Researcher: The target is a MoaD/ThiS family protein from Bacillota, and the site is a strand with a neighbouring loop and helix.

The target sequence: MKVTITLRGTLRKYFGEDKERVYDVPEGCTCDEALKIAGLDYKKIKNFGFVSINNKRVMIYDKLQEGDLLKAFSKVSGG

The starting nanobody: QVQLQESGGGLVQAGGSLRLSCTTSGFTSDIKIMSWFRQAPGEEREFVGEIFVLFGRARYADSVKGRFTISRDNAKNTFYLQMNSLKTEDTAVYYCARKLTYLSIRRESYYDPWGQGTQVTVSS

Predicted starting complex, target first:
Amino acid sequence: MKVTITLRGTLRKYFGEDKERVYDVPEGCTCDEALKIAGLDYKKIKNFGFVSINNKRVMIYDKLQEGDLLKAFSKVSGG
Amino acid sequence: QVQLQESGGGLVQAGGSLRLSCTTSGFTSDIKIMSWFRQAPGEEREFVGEIFVLFGRARYADSVKGRFTISRDNAKNTFYLQMNSLKTEDTAVYYCARKLTYLSIRRESYYDPWGQGTQVTVSS
């Protein structure tokens, strides 16, 4: 299935100049797995905050569906 | 130095099953995704499915979902395409190819190497 990943806040640097990237991911893919596919070792990122699916905050192990927009946010508020 | 060889093709009746193998040689460690494609005469190469090695899970084209399964052997040198409930429209040459990126990119240059193909013929 296809998912779009956008990085927000200080995480934006991991995509360079790209606003978003589209990935092919396995069926039943979680946000955790999708971030690993995108090359983010989010557990080693000190200021990693949270994720959303289609602008709704979710848990890292929640599953994605076809066409979902996954956003990852840094902890920095107000930035 | 990396080579892929498909095997297991043949003639099978509609409704039957067949298992294809993709044997790797000449490289040791850097397969992240192995993809399967097929090409019928006079048609463009069509994506069938792929396995994400890190997670041991696959994704499939809609036309084969629920009928085909991709897996890898324990020795990690062979990938399988199990084809069940075969239809005459599944008749094609089947290829395996190593995908070089996780990005949703369909250009042939993002797969290297390709196998030489194995013929599957489904009779009614």
């Amino acid at each position: 299935m296809k998912v779009t990943i956008t990085l927000r806040g200080t995480l934006r640097k991991y995509f360079g100049e790209d606003k978003e990237r589209v990935y092919d991911v396995p069926e039943g893919c979680t946000c955790d797995e999708a971030l690993k596919i995108a090359g983010l070792d989010y557990k080693k990122i000190k200021n990693f905050g949270f994720v959303s699916i289609n602008n709704k905050r979710v848990m890292i192990y929640d599953k994605l569906q076809e066409g979902d927009l996954l956003k990852a946010f840094s902890k920095v508020s107000g930035g | 130095q990396v080579q892929l060889q498909e095997s297991g093709g043949g003639l099978v009746q509609a409704g039957g099953s067949l298992r294809l193998s993709c044997t790797t040689s000449g490289f040791t460690s850097d397969i992240k995704i192995m993809s399967w494609f097929r090409q019928a005469p006079g048609e463009e190469r069509e994506f069938v499915g792929e396995i994400f090695v890190l997670f041991g899970r696959a994704r499939y084209a809609d036309s084969v979902k629920g009928r085909f399964t991709i897996s890898r052997d324990n020795a990690k040198n062979t990938f399988y395409l199990q084809m069940n409930s075969l239809k005459t429209e599944d008749t094609a040459v089947y290829y395996c190819a190593r995908k070089l990126t996780y990005l949703s990119i369909r250009r042939e240059s993002y797969y290297d190497p390709w196998g030489q193909g194995t013929q599957v013929t489904v009779s009614s």

Numbering runs sequentially along each chain, without an antibody scheme. How do the two meet?

Modeller: All structures and binding effects here are computed, not measured. The binder's CDR3 loop lies along target residues R21 to D24, while F52 and F55 in its CDR2 loop together cover target D24 to P26, E33 and I37. Binder R59 and K99 form salt bridges with target D24, and binder R57 and K65 with target E33 and E27 respectively.

Researcher: If we make S104R in the binder, do we lose affinity?

Modeller: No, we gain predicted affinity. This CDR3 serine hydrogen-bonds to target D24. Arginine forms a salt bridge there instead, keeps the backbone hydrogen bond to target V22 and adds packing against K2 and D24. A long, positive side chain probably suits that acidic spot. CDR2 also gains contacts, although binder Y102 loses its backbone bond to D24. This becomes the current lead.

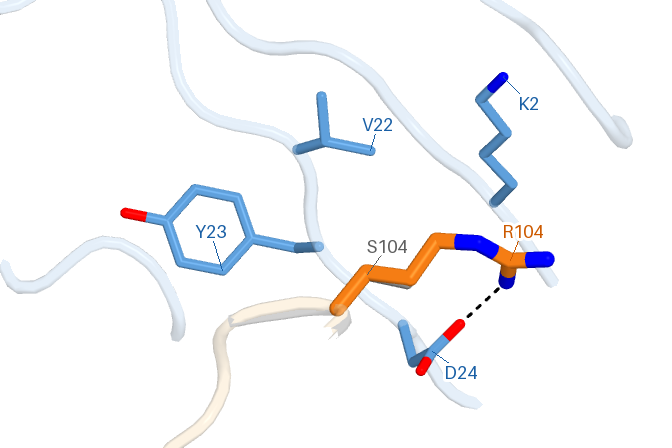
S104R beside target K2, V22, Y23 and D24, with the old side chain gray, the new one orange and target residues blue. Dashes in these pictures mark polar contacts in a single prediction; the description keeps to bonds found in a majority of the models.

Researcher: Could M34I with G56D give the binder a tighter hold?

Modeller: Yes, a tighter hold is predicted. Neither position, 34 in CDR1 or 56 in CDR2, consistently touches the target before or after, and a backbone bond between binder A58 and target E27 disappears. The contacts don't explain the gain. Both mutations carry forward.

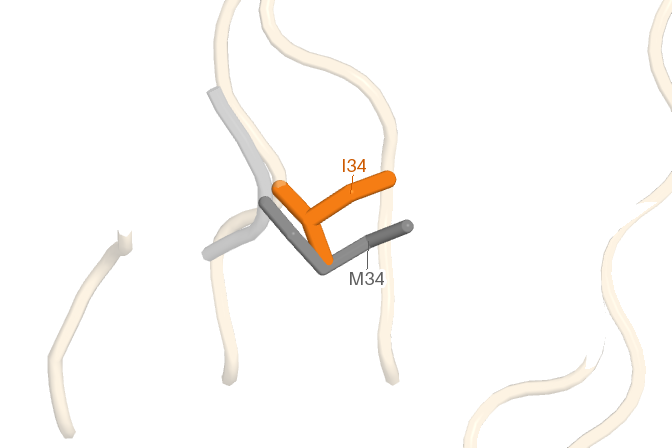
M34I, with no target residue near enough to draw.

Researcher: What happens to binding with Y102W and R104I?

Modeller: Predicted binding decreases sharply. In the current lead's CDR3, Y102 rests against target Y23 and I37, and R104 pairs with target D24. The variant cannot be placed reliably, so its contacts are unknown. Lost charge or added bulk could be responsible, and neither mutation is kept.

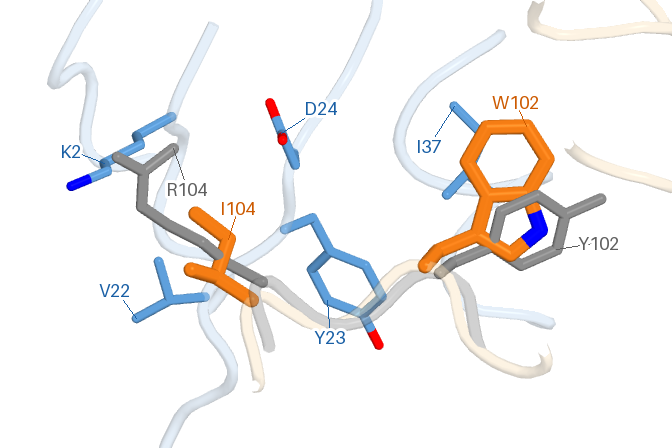
R104I and Y102W with target K2, V22, Y23, D24 and I37.

Researcher: Does the F55N variant lose affinity?

Modeller: Yes, modelled affinity is lost. This CDR2 phenylalanine lies against E33, K36 and I37 on the target helix. Asparagine instead touches target P26 and hydrogen-bonds to the E27 backbone. Binder F52 also loses target I37, and binder R57 its salt bridge to E33. A small polar group seems a poor substitute for a ring covering the helix, so F55 stays.

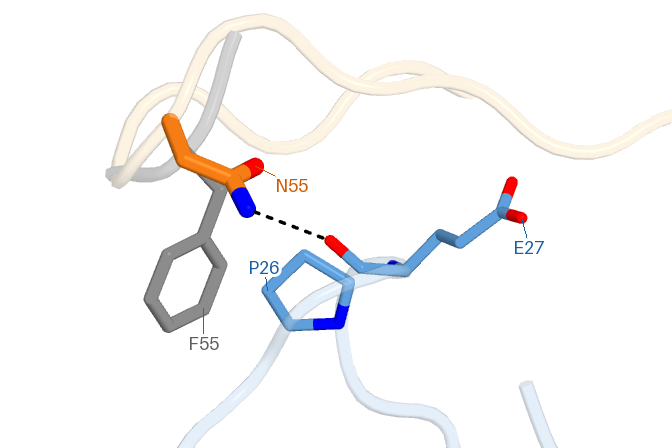
F55N near target P26 and E27, with the old binder overlaid on the new pose.

Researcher: Would you expect L54N plus Y102H to help the binder engage?

Modeller: No, they are expected to hinder engagement. CDR2 position 54 has no lasting target contact either way. Histidine keeps tyrosine's packing against target Y23 and I37 and adds a backbone bond to D24, but binder F52 loses I37. That hardly settles the cause, and the current lead stands.

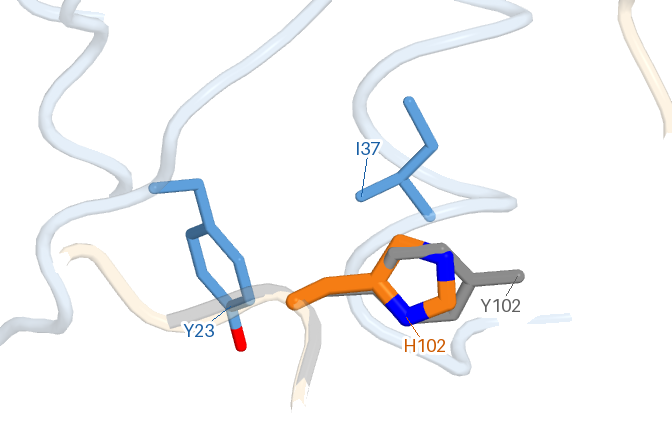
Y102H with target Y23 and I37.

Researcher: Assume F55D and R59K are introduced. Is binding predicted to drop?

Modeller: Yes, it's predicted to drop steeply, leaving no dependable pose. In the current lead, F55 covers the target helix and R59, also in CDR2, pairs with target D24. Aspartate near target E33 could be repelled, though the lysine may matter too. Both are discarded.

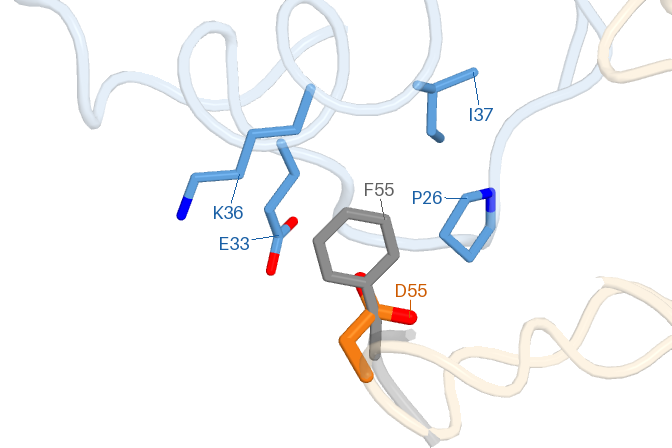
F55D overlaid on the earlier pose, with target P26, E33, K36 and I37.

Researcher: If we make T101S and R107G, do we lose affinity?

Modeller: No, the prediction is a gain. Neither original CDR3 residue holds a steady contact; serine now grazes target D24, and glycine stays clear. Binder F55 adds packing against target P26, and binder K99 against D24. However, binder R59 leaves D24, F52 leaves I37, and R104 sits near the target's positive K2. Smaller side chains may let the loop settle differently, but this round cannot separate their effects. Both join the current lead.

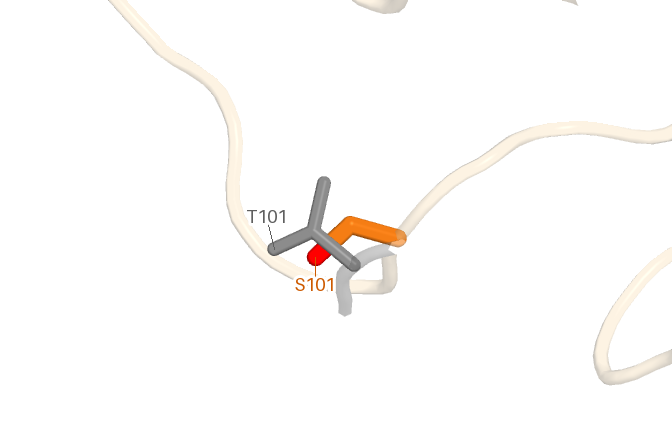
T101S, with no target residue within drawing range.

Researcher: Could F55K with L103R tighten the hold?

Modeller: No, the computed hold is much looser. Binder F55 sits against target P26, E33 and I37, and L103 in CDR3 against target R21 and Y23. The variant has no trustworthy placement. Both mutations put charge on hydrophobic contacts, and the arginine might repel R21. Neither is retained.

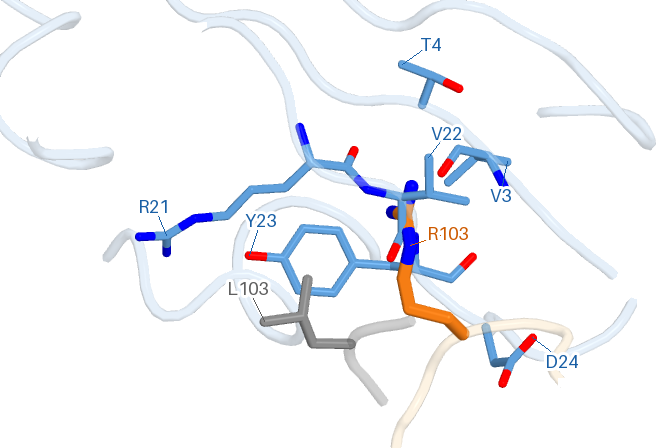
L103R overlaid on the earlier pose, with target V3, T4 and R21 to D24.

Researcher: What happens to binding with F55I and L103I?

Modeller: Binding is predicted to decrease greatly. Binder I55 still reaches target P26 and the helix, but I103 loses leucine's contacts with target R21 and Y23. The binder shifts, and its Y102 moves onto those two residues, giving up I37 and a backbone bond to D24. Shape apparently matters as well as hydrophobicity. The current lead is unchanged.

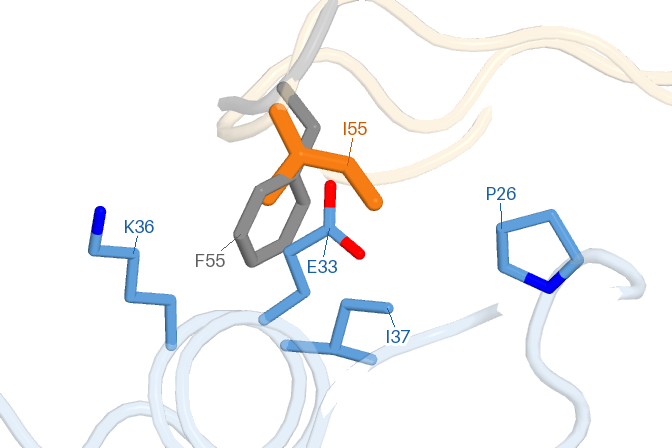
F55I with target P26, E33, K36 and I37, the old binder overlaid on the new pose.

Researcher: Does the A58P variant lose affinity?

Modeller: No, predicted affinity is roughly preserved. This CDR2 alanine only brushes target E27, and proline makes no persistent contact, so little seems to be at stake. Without a gain, alanine stays.

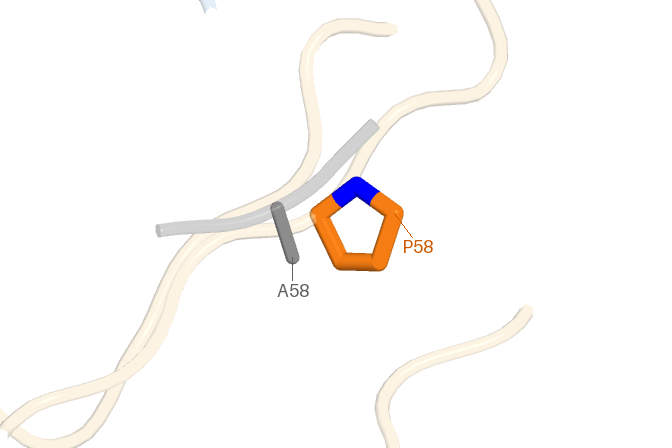
A58P, with no target residue close enough to show.

Researcher: Would you expect R104S with G107E to help engagement?

Modeller: No, I'd expect them to hinder it badly. Serine keeps the backbone bond to target V22 but trades arginine's salt bridge with D24 for a hydrogen bond. Binder R59 and R106 now pair with D24, while binder S109 loses its hydrogen bond there and K99 its packing. This fits the first round's preference for arginine, though glutamate could contribute despite having no steady contact. We keep neither.

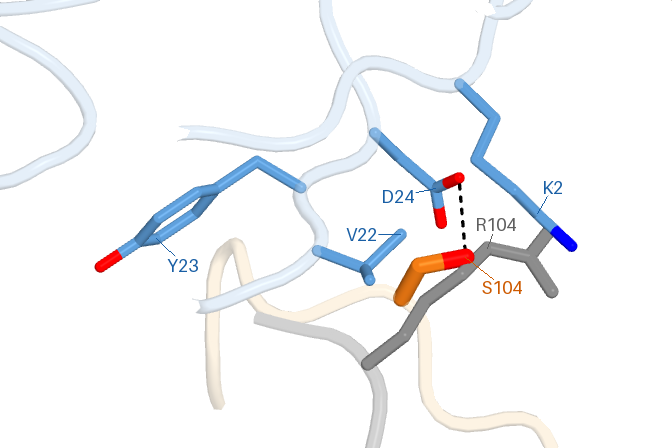
R104S with target K2, V22, Y23 and D24.

Researcher: Assume F52I and A58N are introduced. Is binding predicted to drop?

Modeller: Yes, it's predicted to drop a long way. The binder's F52 ring spans target D24, V25 and P26, whereas isoleucine reaches only the last two. Binder K99 also stops packing against D24, and F55 against P26. Position 58 still just skims target E27, so the lost ring is the likelier cause, though it isn't isolated. Both are set aside.

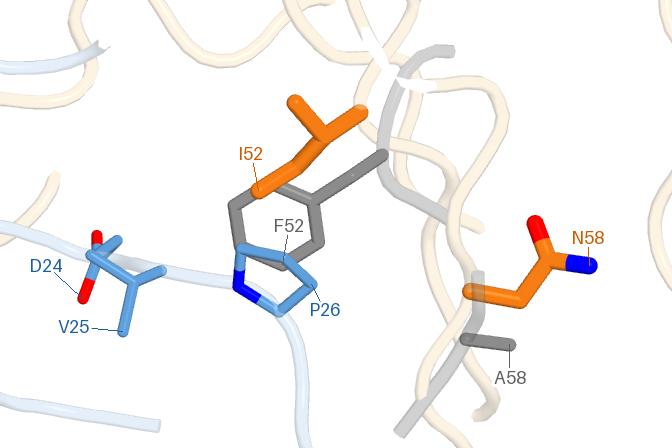
F52I and A58N with target D24, V25 and P26.

Researcher: If we make R59K and L103F, do we lose affinity?

Modeller: Yes, predicted affinity falls heavily. Binder R59 now rests against target M1, which lysine scarcely reaches. Phenylalanine keeps leucine's partners, target R21 and Y23, but binder K99 and R104 lose packing against D24 and V22 respectively. The larger ring may disturb its neighbours, though these modest changes explain the fall only partly. The current lead remains.

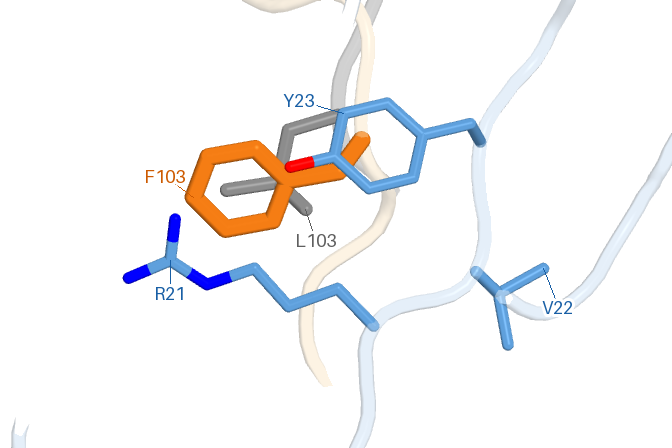
L103F with target R21, V22 and Y23.

Researcher: Could A58L with S101A give a tighter hold?

Modeller: No, a far looser one is modelled. Leucine loses alanine's faint touch on target E27. Binder A101 gains a backbone bond to target D24, but the pose moves: binder Y102 gives up D24 and I37 for target D18 and R21. The new bond may reflect a less favorable alignment along the strand. Neither mutation carries forward.

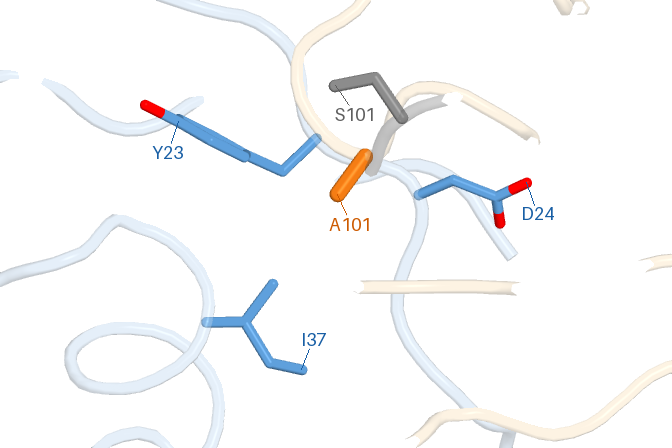
S101A with target Y23, D24 and I37.

Researcher: What happens to binding with F52M and Y102V?

Modeller: Computed binding decreases sharply. In the current lead, F52 covers target D24 to P26, while Y102 touches target I37 and bonds to the D24 backbone. No credible pose emerges for the variant. Removing both rings plausibly costs too much packing surface, and both aromatics stay.

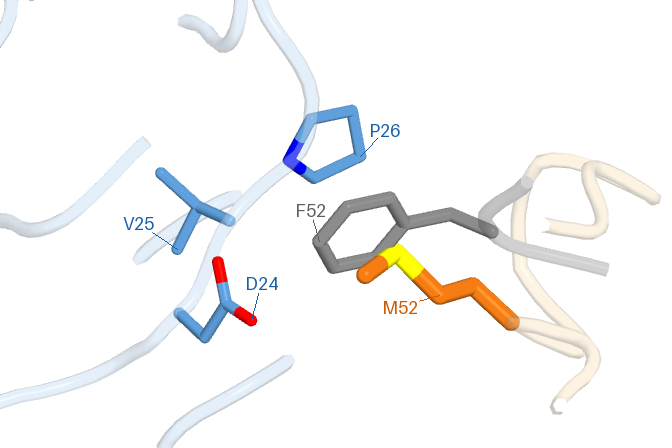
F52M with target D24, V25 and P26.

Researcher: Does the variant with R57T and R104V lose affinity?

Modeller: Yes, much of the predicted affinity is lost. R57 in CDR2 lies against target P26, hydrogen-bonds to the E27 backbone and pairs with E33; threonine merely grazes P26. Valine at 104 keeps the strand packing and backbone bond but cannot form the salt bridge to target D24. Losing two charge pairs is a likely cause, and both arginines remain.

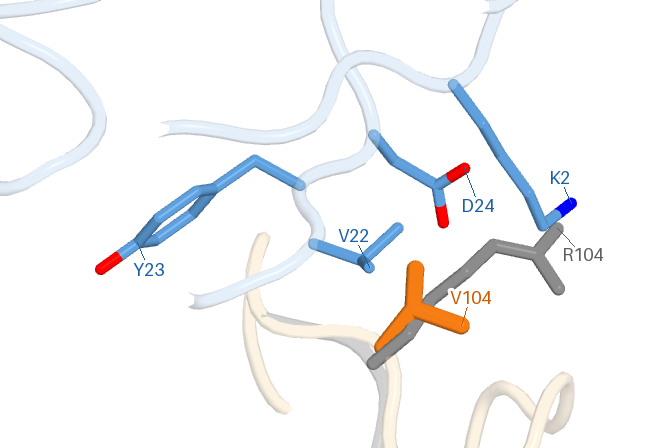
R104V with target K2, V22, Y23 and D24.

Researcher: Would you expect T28I to help engagement?

Modeller: No, modelled engagement seems about the same. Neither threonine nor isoleucine makes a stable target contact from this CDR1 position, which fits that result. The mutation isn't adopted.

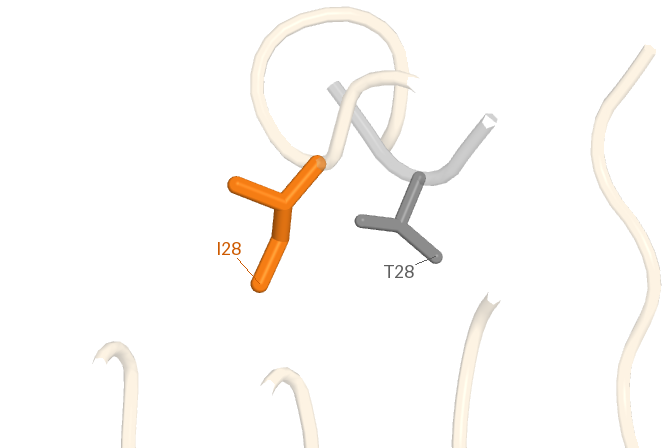
T28I, with no target residue near enough to appear.

Researcher: Which design comes out best overall?

Modeller: The one carrying M34I, G56D, T101S, S104R and R107G. It is predicted to bind far better than the start, with moderate confidence in its interface.

Its sequence: QVQLQESGGGLVQAGGSLRLSCTTSGFTSDIKIISWFRQAPGEEREFVGEIFVLFDRARYADSVKGRFTISRDNAKNTFYLQMNSLKTEDTAVYYCARKLSYLRIRGESYYDPWGQGTQVTVSS

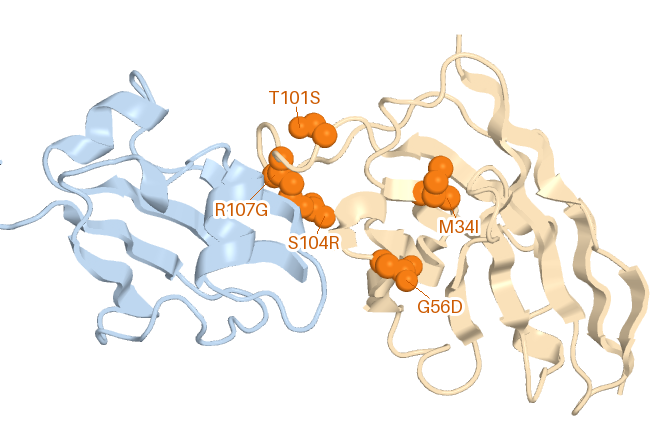
The whole final complex, with the target pale blue, the binder pale orange and side chains that differ from the start as orange spheres.

Researcher: What does this target want from a binder?

Modeller: The predictions favor positive side chains facing its acidic residues: binder K99 and R104 at target D24, and binder R57 at target E33. Of these, only R104 is supported by a mutation made alone. Backbone bonds from binder Y102 and R104 secure the target strand, and binder S109 adds a hydrogen bond to D24.

They also favor closely fitting hydrophobic groups: binder F52 over target D24 to P26, F55 and Y102 against the helix, and L103 against R21 and Y23. The pairs M34I with G56D and T101S with R107G help with little direct contact, for reasons that remain unclear.

They argue against polar or charged residues at binder position 55, removing the arginines at 57 and 104, and treating hydrophobic side chains at 52, 55, 102 and 103 as interchangeable. Most of those warnings come from paired mutations, so they apply more firmly to the combinations than to any one residue.